# Antibody Fv against a plasmid stabilization system family protein: design review

The target is a plasmid stabilization system family protein from the Brucella/Ochrobactrum group. Everything below, structures and binding outcomes alike, is computed; nothing has been measured in an assay.

Target sequence: MTPFIRPAAQADLIEIGDYIAIDNPDRALSFIAEFKALIFSAIAVRPDSFPARPDLGEGLRVARHHRYLVFFTHNAERIEVLRILHGARDLQSILN

Starting antibody, numbered sequentially along each chain (H: heavy, L: light): VH: EVQLLESGGGLVQPGGSLRLSCAASGFTFSRFEMSWVRQAPGKGLEWVSAISEHRGRTYYADSVKGRFTISRDNSKNTLYLQMNSLRAEDTAVYYCVKQGGDYEPDSEENQQSWGRGTTVTVSS VL: QSVLTQPPSVSEAPGQRVTIACSGSSSKSVILDLSWYQQLPGKAPTLLIYYEDERPSGVSDRFSGSKSGTSASLAISGLQSEDEADYYCAAVEVSKSIQVFGGGTKVTVL

In silico complex, binder last:
Amino acid sequence: MTPFIRPAAQADLIEIGDYIAIDNPDRALSFIAEFKALIFSAIAVRPDSFPARPDLGEGLRVARHHRYLVFFTHNAERIEVLRILHGARDLQSILN
Amino acid sequence: EVQLLESGGGLVQPGGSLRLSCAASGFTFSRFEMSWVRQAPGKGLEWVSAISEHRGRTYYADSVKGRFTISRDNSKNTLYLQMNSLRAEDTAVYYCVKQGGDYEPDSEENQQSWGRGTTVTVSS
Amino acid sequence: QSVLTQPPSVSEAPGQRVTIACSGSSSKSVILDLSWYQQLPGKAPTLLIYYEDERPSGVSDRFSGSKSGTSASLAISGLQSEDEADYYCAAVEVSKSIQVFGGGTKVTVL
Repeated sequence: MTPFIRPAAQADLIEIGDYIAIDNPDRALSFIAEFKALIFSAIAVRPDSFPARPDLGEGLRVARHHRYLVFFTHNAERIEVLRILHGARDLQSILN
Repeated sequence: EVQLLESGGGLVQPGGSLRLSCAASGFTFSRFEMSWVRQAPGKGLEWVSAISEHRGRTYYADSVKGRFTISRDNSKNTLYLQMNSLRAEDTAVYYCVKQGGDYEPDSEENQQSWGRGTTVTVSS
Repeated sequence: QSVLTQPPSVSEAPGQRVTIACSGSSSKSVILDLSWYQQLPGKAPTLLIYYEDERPSGVSDRFSGSKSGTSASLAISGLQSEDEADYYCAAVEVSKSIQVFGGGTKVTVL
């Protein structure tokens, strides 16, 4: 099942990459590739192996990559990646 | 080696102001979130404020919001806490804290570090 | 009115296991990134556990963390006299984007 990355999560990836690229452009590219591998290899293959977080939102699951959290939903029809947020900086947006 | 050295504490009257500084070395300062945590005499830890490395966002505990301002100068590797309208309950040791790294493998630079603290006493 | 509630003290004999609870104090409090700190007498705190159950390099595997919902636990196995300290849980309170500490737990080795 191919995950759909919502526009907000795509923007999150761009921001993360741009932030890292200020100091380390090669690491920015590899870090974004690691997120893509997490989404399109690990989450896509075994979405139920990632913790459910109903306290953060109904149907919500979370995959951690370093200090970042990939928020996604999963049902029988599709997997959607909603946001990719830094745990300390942007958590409030997942409540809204 | 990561080092954090706080300064600027002292004795001040209620309603007064102090500016705390934390001189940082041994790591790329601009890449890390920094925070202040305080501990009143004989009491537990209380988080005070944080400033992110990303976009310089600032966060404050309700007890200090509107009175304290966190800032950083990446060119001087220094974290600041401007404390205004000080109250007796602000009396504490103030710790400078470097948070752990966001995206690099475990290394000494990416581990959380605490300074030794600087003492603020607000008393008449 | 801490968002995170800890018992004020726990004690156990040397060599035994002690467990410290940390729980959310309100059903409206959403917490993330739960961590545990040790503060030896007269010292600055040190990080023992981050992300609920991860240990930094150099922290003994006698320390372990777990979390279920809004409740979390630090366990110290093989209790030793040098483990006498204050222990704090901490987390990010999501609705306000702030960090909070529990009230702390004094561990006494009998």

## Step 1. CDR-H1

Following H:Glu33Ile, this binder is predicted to bind the target more weakly. The parent stays as it was.

H:Glu33 sits in the first heavy loop, where it only grazes target Arg89. The isoleucine has no reliably modelled placement, so its own contacts can't be described. The likely reason is charge: the swap removes a negative side chain beside a positive one and offers only a nonpolar one instead.

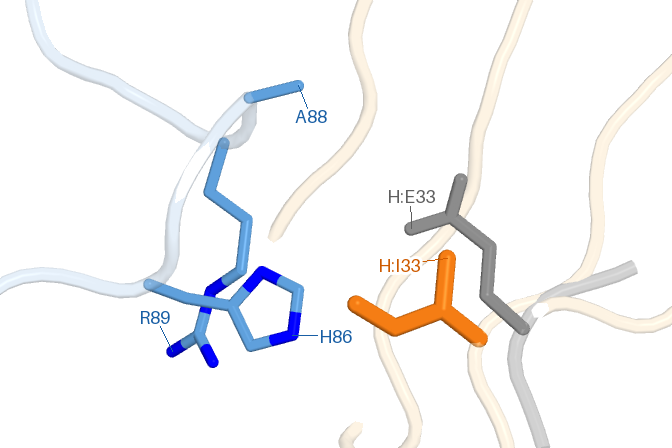
Close-up of H:Glu33Ile with target His86, Ala88 and Arg89; the old side chain is gray, the new one orange and the target's residues blue. Dashes in these pictures mark polar contacts in a single prediction; a bond that most other predictions lack is treated as absent in the text.

## Step 2. CDR-H2, CDR-H3, CDR-L1 and CDR-L2

For this binder, the combination of H:Glu53Asp, H:Tyr103Asn, L:Asp33Ile and L:Tyr51Phe is predicted to hinder binding. The parent is kept.

In the parent, H:Glu53 packs against target Tyr19 and forms a salt bridge with target Arg89. H:Tyr103 packs on target Ile20, Arg27 and Phe31, while its backbone hydrogen-bonds to Arg27. On the light chain, L:Asp33 pairs with target Arg64, and L:Tyr51 lies against target Arg64 and Arg67. None of the four replacements is placed with confidence. A plausible contributor is L:Asp33Ile, which gives up a charge facing an arginine, but the swaps came together and the blame can't be divided.

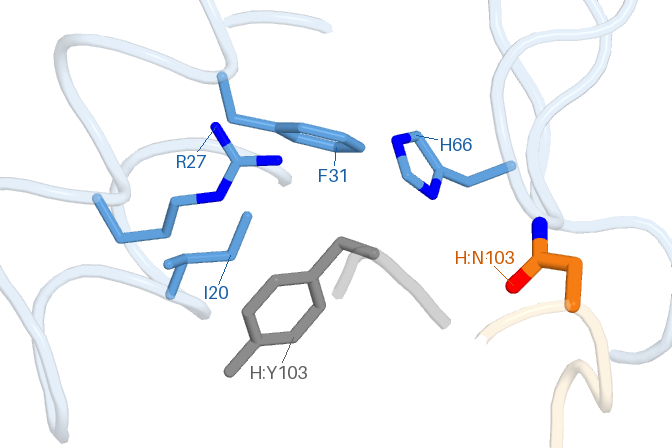
Close-up of H:Tyr103Asn, laid onto the earlier design's pose, with target Ile20, Arg27, Phe31 and His66.

## Step 3. CDR-H2, CDR-H3 and CDR-L3

With H:Glu53Phe, H:Tyr59Asp, H:Tyr103Gln and L:Val94Phe installed, the binder is predicted to prove an inferior one. The parent is unchanged.

Two of these positions are new to the review. H:Tyr59, in the second heavy loop, packs on target Arg89 and its side chain hydrogen-bonds to that residue's backbone. L:Val94, in the third light loop, packs on target Leu91 and Leu95. The new side chains can't be placed dependably. H:Tyr103Gln trades an aromatic ring for a polar chain next to target Ile20 and Phe31, which may be part of the cost; no single swap is isolated here.

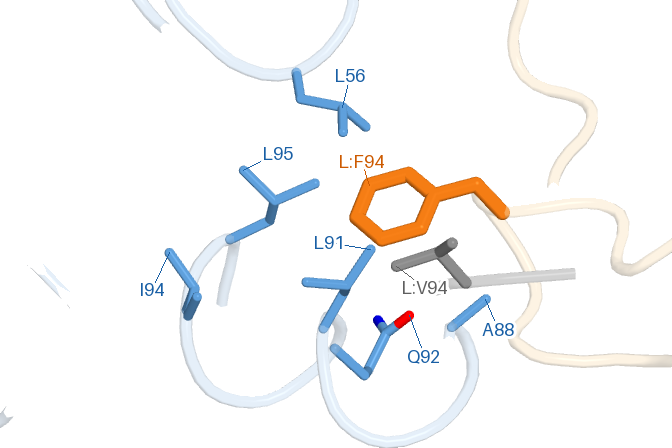
Close-up of L:Val94Phe with target Leu56, Ala88, Leu91, Gln92, Ile94 and Leu95.

## Step 4. CDR-L3

Model output for L:Ser97Gln: predicted binding to the target is about unaltered. The swap is not carried forward.

L:Ser97 makes only slight contact with target Gln92. The longer glutamine packs on Gln92, and its side chain hydrogen-bonds to the backbone of target Arg89. Elsewhere, the salt bridge between H:Glu104 and target Arg27 disappears from the model. That loss may offset the new contacts, which would fit an even result.

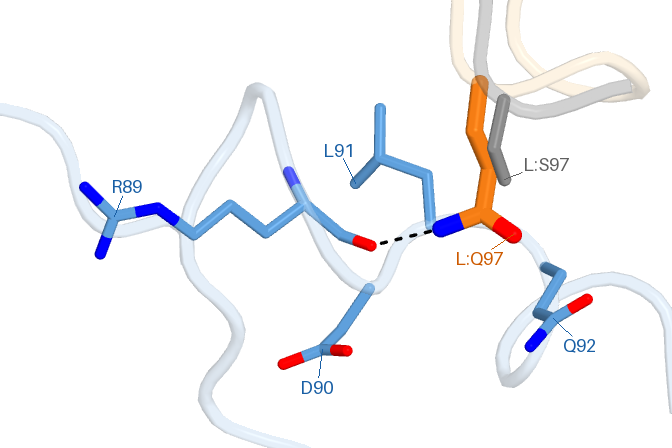
Close-up of L:Ser97Gln with target Arg89, Asp90, Leu91 and Gln92.

## Step 5. CDR-H2 and CDR-L2

Following H:His54Val and L:Tyr51Asp, this binder is expected to bind the target more weakly. The parent holds its place.

H:His54 packs on target Tyr19, and L:Tyr51 on target Arg64 and Arg67. Neither new residue settles into a trustworthy position. Both swaps remove an aromatic ring that lies against the target, and this shared loss is a reasonable suspect. The aspartate does bring a negative charge towards two arginines, but any gain from that doesn't rescue the pair.

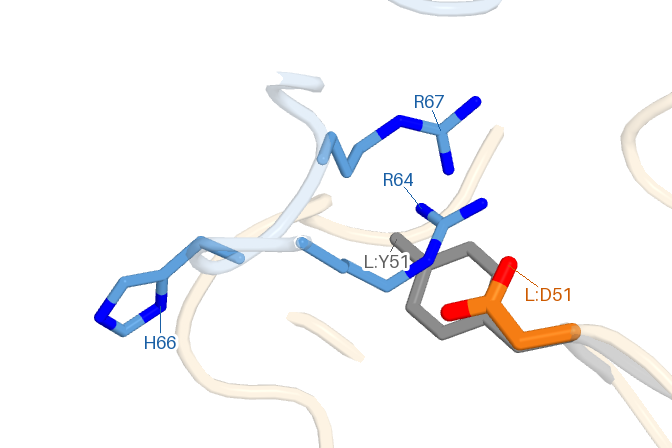
Close-up of L:Tyr51Asp, laid onto the earlier design's pose, with target Arg64, His66 and Arg67.

## Step 6. CDR-H3 and CDR-L1

For this binder, H:Gly100Asp, H:Asp102Gly, L:Leu32Tyr and L:Asp33Leu are together predicted to hinder binding. The parent remains.

H:Asp102 is busy in the parent: it forms salt bridges with target Arg67 and Arg89, hydrogen-bonds to His86, packs on Arg67, Tyr68 and His86, and shares a backbone-to-backbone hydrogen bond with Arg67. H:Gly100 merely brushes Arg67. L:Leu32 packs on target Leu91, next to L:Asp33 and its salt bridge with Arg64. The replacements have no dependable placement. Losing acids at both H:102 and L:33, opposite arginines, probably matters, though the new aspartate at H:100 and the tyrosine at L:32 cloud the reading.

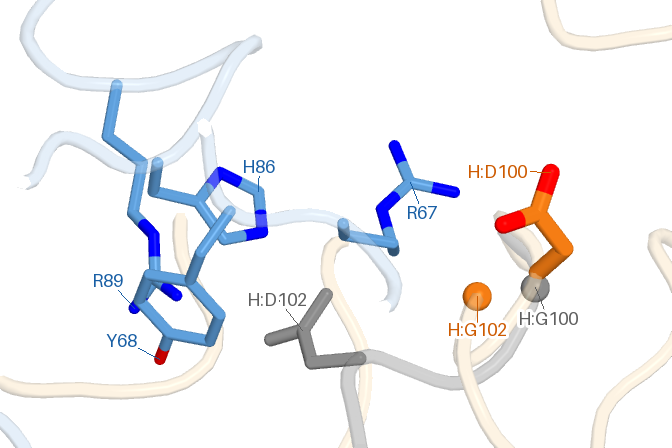
Close-up of H:Asp102Gly and H:Gly100Asp, laid onto the earlier design's pose, with target Arg67, Tyr68, His86 and Arg89.

## Step 7. CDR-L1

With L:Leu32Phe installed, the binder is predicted to prove a superior one. It becomes the new parent.

L:Leu32 touches target Leu91 alone. The phenylalanine packs on Leu91 and also on target Arg53, Leu56, Val62, Leu69 and Ala88. The gain arrives even though the H:Glu104 salt bridge with target Arg27 is lost from the model. Since this swap stands alone, the credit is clear, and the likely reason is simple: a larger nonpolar side chain covers more of a mostly nonpolar patch.

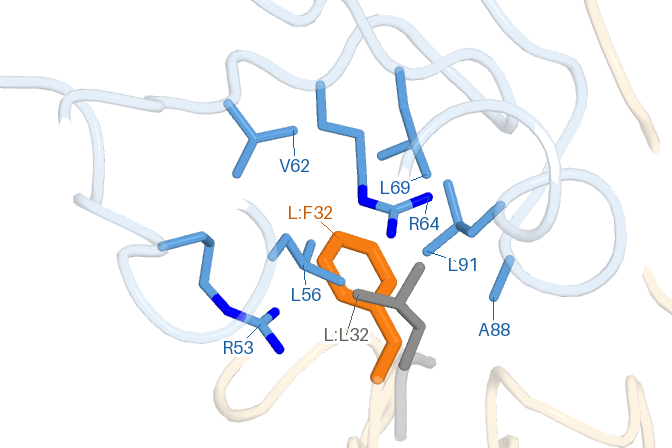
Close-up of L:Leu32Phe with target Arg53, Leu56, Val62, Arg64, Leu69, Ala88 and Leu91.

## Step 8. CDR-H2 and CDR-H3

Model output for H:His54Phe with H:Tyr103Ile: improved predicted binding to the target. Both swaps carry forward in the new parent.

H:His54 packs on target Tyr19; the phenylalanine also reaches Glu15 and His86. H:Ile103 keeps everything the tyrosine had, packing on Ile20, Arg27 and Phe31 with the backbone hydrogen bond to Arg27. Around them, H:Glu33 and H:Glu53 gain salt bridges with target Arg67, while H:Asp102 gives up its packing on Arg67 and its hydrogen bond to His86. The wider nonpolar contact at H:54 may help, but the pair was never split.

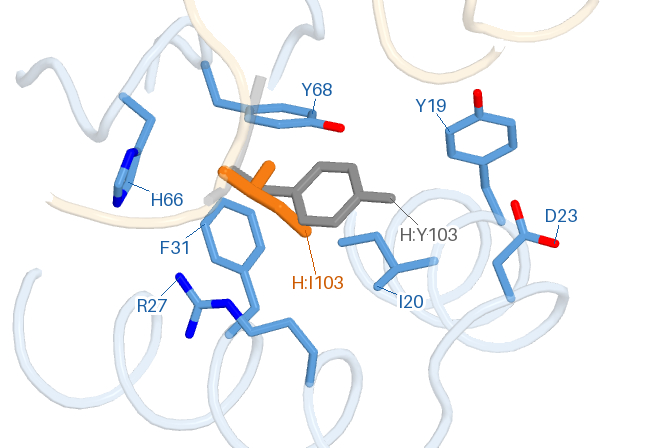
Close-up of H:Tyr103Ile with target Tyr19, Ile20, Asp23, Arg27, Phe31, His66 and Tyr68.

## Step 9. CDR-H2, CDR-L1 and CDR-L2

Following H:Tyr59Arg, L:Phe32Leu, L:Asp33Glu and L:Tyr51Glu, this binder is predicted to bind the target much more weakly. The parent stands.

H:Tyr59 now packs on target Arg89 and hydrogen-bonds to Asp90. L:Phe32 covers its nonpolar patch, L:Asp33 pairs with Arg64 and packs on Ala88, and L:Tyr51 both packs on and hydrogen-bonds to Arg64. No replacement is confidently placed. H:Tyr59Arg sets a positive charge near target Arg89, a likely source of repulsion, and L:Phe32Leu undoes the swap from step 7. How much each contributes is unknown.

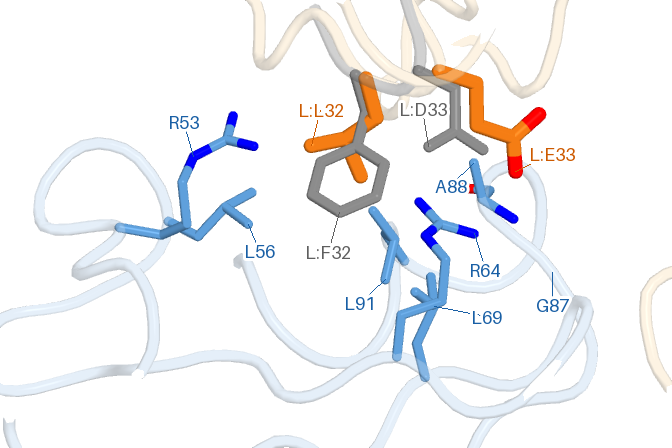
Close-up of L:Phe32Leu and L:Asp33Glu, laid onto the earlier design's pose, with target Arg53, Leu56, Arg64, Leu69, Gly87, Ala88 and Leu91.

## Step 10. CDR-L2

For this binder, L:Tyr51Phe is predicted to hinder binding severely. The parent is retained.

This is a small swap, tested alone: the ring stays and the hydroxyl goes. The phenylalanine still packs on target Arg64 but can't keep the tyrosine's hydrogen bond to it. L:Phe32 also drops its contact with target Phe71, and L:Lys67 no longer sits close to the like-charged Arg53. The lost polar contact is the likeliest cause, though the size of the drop is more than the contacts readily explain.

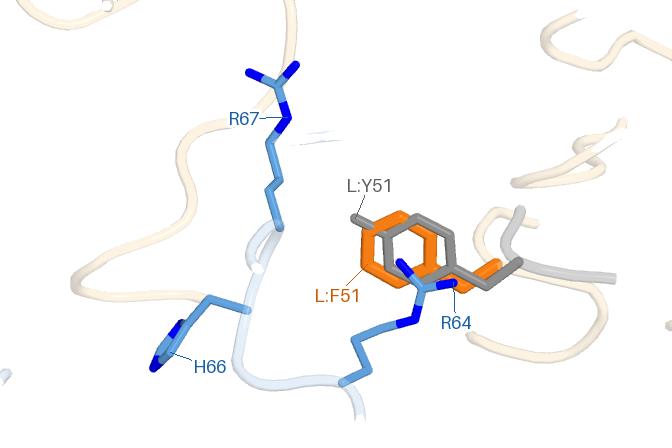
Close-up of L:Tyr51Phe with target Arg64, His66 and Arg67.

## Step 11. CDR-H2, CDR-H3 and CDR-L3

With H:Glu53Asp, H:Tyr59Trp, H:Asp102Ala and L:Gln99Glu installed, the binder is predicted to prove a superior one. All four swaps pass into the new parent.

H:Asp53 keeps the salt bridge with target Arg67, the backbone hydrogen bond to Tyr19 and the hydrogen bond to His86, and adds a side-chain hydrogen bond to Tyr19. H:Trp59 still packs on Arg89 but loses the hydrogen bond to Asp90. H:Asp102 had come to graze only target His66, and the alanine does the same. L:Glu99 turns a faint touch on Arg89 into a salt bridge, a natural match of charges. H:Arg31 gains a salt bridge with Asp23, while H:Glu33 loses its own with Arg67. The gain belongs to the group.

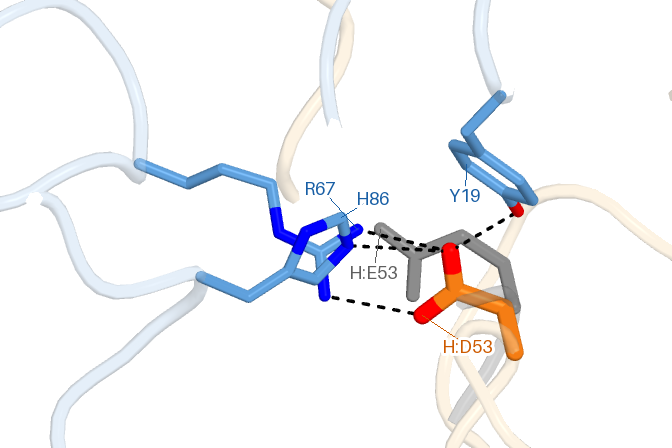
Close-up of H:Glu53Asp with target Tyr19, Arg67 and His86.

## Step 12. CDR-H1, CDR-H2, CDR-H3 and CDR-L2

Model output for H:Arg31Tyr, H:Phe54Tyr, H:Ile103Phe and L:Tyr51Asp: severely impaired predicted binding to the target. The parent is unaltered.

H:Tyr31 packs on target Asp23 where the arginine had a salt bridge. H:Tyr54 swaps packing on Glu15 for a hydrogen bond, keeping Tyr19 and His86. H:Phe103 holds Ile20 and Phe31 but no longer packs on Arg27. L:Asp51 replaces a hydrogen bond to Arg64 with a salt bridge. Most contacts survive in some form, so they don't account for so large a loss; the missing charge pair at H:31 is one possible contributor.

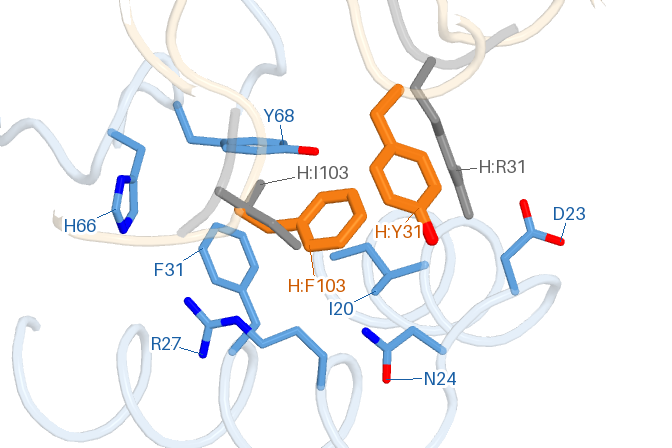
Close-up of H:Ile103Phe and H:Arg31Tyr with target Ile20, Asp23, Asn24, Arg27, Phe31, His66 and Tyr68.

## Step 13. CDR-H2 and CDR-H3

Following H:Phe54His and H:Ile103Tyr, this binder is predicted to bind the target about as strongly as before. The parent is kept.

Both swaps restore the starting residues. H:His54 packs on target Glu15, Tyr19 and His86, as the phenylalanine does, and adds a hydrogen bond to Glu15. H:Tyr103 retains the contacts with Ile20, Arg27 and Phe31 and adds Tyr19. Such similar contacts fit an even result, though opposing effects could also cancel.

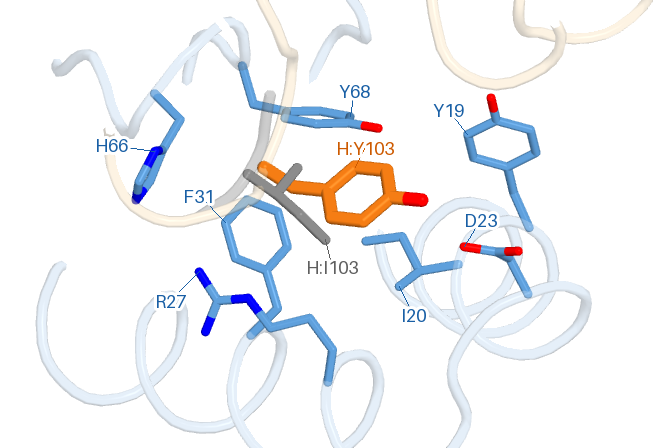
Close-up of H:Ile103Tyr with target Tyr19, Ile20, Asp23, Arg27, Phe31, His66 and Tyr68.

## Step 14. CDR-H1, CDR-H2 and CDR-L1

For this binder, H:Arg31Ile, H:Arg57Gly, L:Ile31Val and L:Asp33Tyr are together predicted to hinder binding severely. The parent stays.

Three charged residues go at once: H:Arg31 pairs with target Asp23, H:Arg57 with Asp90, and L:Asp33 with Arg64. L:Ile31 contributes a backbone hydrogen bond to Arg53. The new residues lack a credible modelled placement. Losing three salt bridges is the probable reason, without showing which matters most.

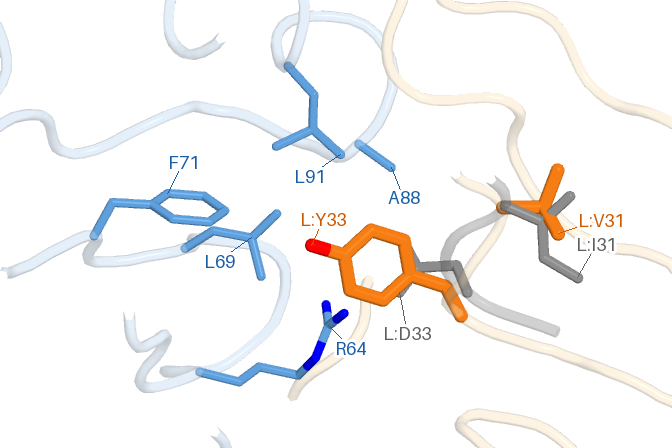
Close-up of L:Asp33Tyr and L:Ile31Val, laid onto the earlier design's pose, with target Arg64, Leu69, Phe71, Ala88 and Leu91.

## Step 15. CDR-H2 and CDR-H3

With H:Asp53Tyr, H:Arg55Asp, H:Ile103Thr and H:Glu104Met installed, the binder is predicted to prove an equivalent one. The parent is not replaced.

H:Tyr53 packs on target Tyr19 and Arg67 and hydrogen-bonds to His86. H:Asp55 loses the arginine's salt bridge with Glu15 and finds no lasting partner, as expected of like charges. H:Thr103 shifts to packing on Arg67, with a backbone hydrogen bond to Tyr68. H:Met104 trades the Arg27 salt bridge for packing on Ile20 and Asp23. Nearby, H:Pro105 packs on Phe31 and H:Asp106 takes up a salt bridge with Arg27, so the loop seems to find substitutes.

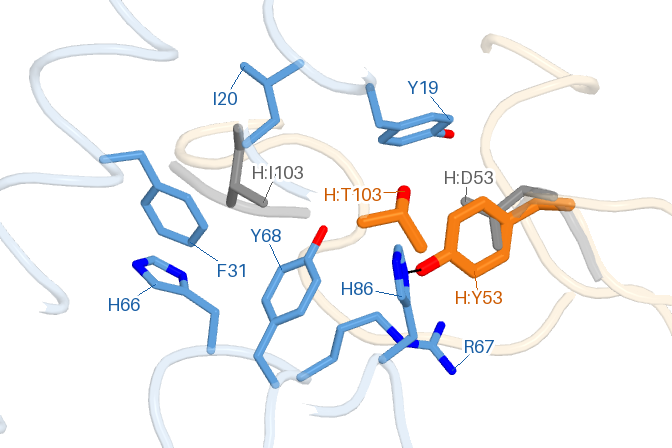
Close-up of H:Asp53Tyr and H:Ile103Thr with target Tyr19, Ile20, Phe31, His66, Arg67, Tyr68 and His86.

## The design that stands

The best design is the parent from step 11. It is predicted to bind far more strongly than the start, with moderate confidence in its modelled interface.

Final antibody: VH: EVQLLESGGGLVQPGGSLRLSCAASGFTFSRFEMSWVRQAPGKGLEWVSAISDFRGRTWYADSVKGRFTISRDNSKNTLYLQMNSLRAEDTAVYYCVKQGGAIEPDSEENQQSWGRGTTVTVSS VL: QSVLTQPPSVSEAPGQRVTIACSGSSSKSVIFDLSWYQQLPGKAPTLLIYYEDERPSGVSDRFSGSKSGTSASLAISGLQSEDEADYYCAAVEVSKSIEVFGGGTKVTVL

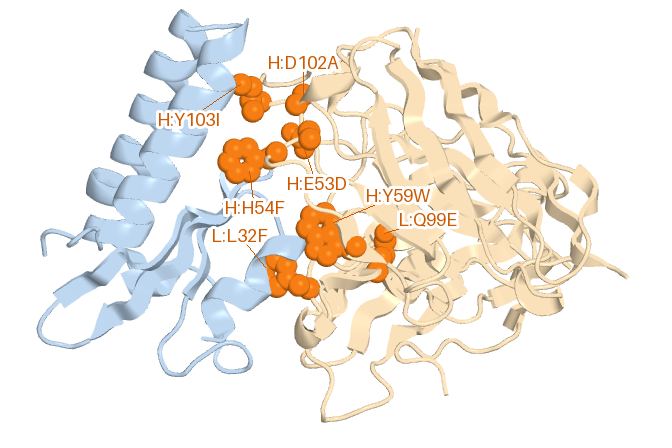
The whole final complex, with the target pale blue, the binder pale orange and the side chains that differ from the start as orange spheres.

## What this target wants from a binder

The predictions favor a light chain that pairs a nonpolar aromatic with precise polar contacts. L:32 is the clearest case: phenylalanine alone improves on leucine by covering the patch around target Leu56, Leu69, Ala88 and Leu91. L:51 favors tyrosine, since removing only its hydroxyl is costly; acids there appear only in losing groups, even when one forms a salt bridge with Arg64. L:33 favors aspartate, though every replacement was tested in company. Even glutamate, with the same charge, sat in a losing group.

The target's arginines favor acids in the right places. H:Glu33 is worth keeping, as its loss alone hurts. H:Asp53 and L:Glu99 fit Arg67 and Arg89 respectively, but their gain is shared with H:Trp59 and H:Asp102Ala. At H:59, an aromatic against Arg89 looks safer than aspartate or arginine, both from losing groups. H:Arg31 and H:Arg57, facing Asp23 and Asp90, are best left alone until tested singly.

The heavy-chain center is more forgiving. H:54 accepts phenylalanine or histidine, and H:103 accepts isoleucine, tyrosine or, with companion swaps, threonine. Asparagine, glutamine and phenylalanine at H:103 appear only in losing groups, so they remain doubtful rather than excluded. The salt bridges of H:Arg55 and H:Glu104 can be lost without predicted harm when the neighboring residues change too.

Above all, avoid stripping charges that face opposite charges, and avoid trimming L:Phe32 or L:Tyr51. Where swaps traveled together, test them singly before relying on any one of them.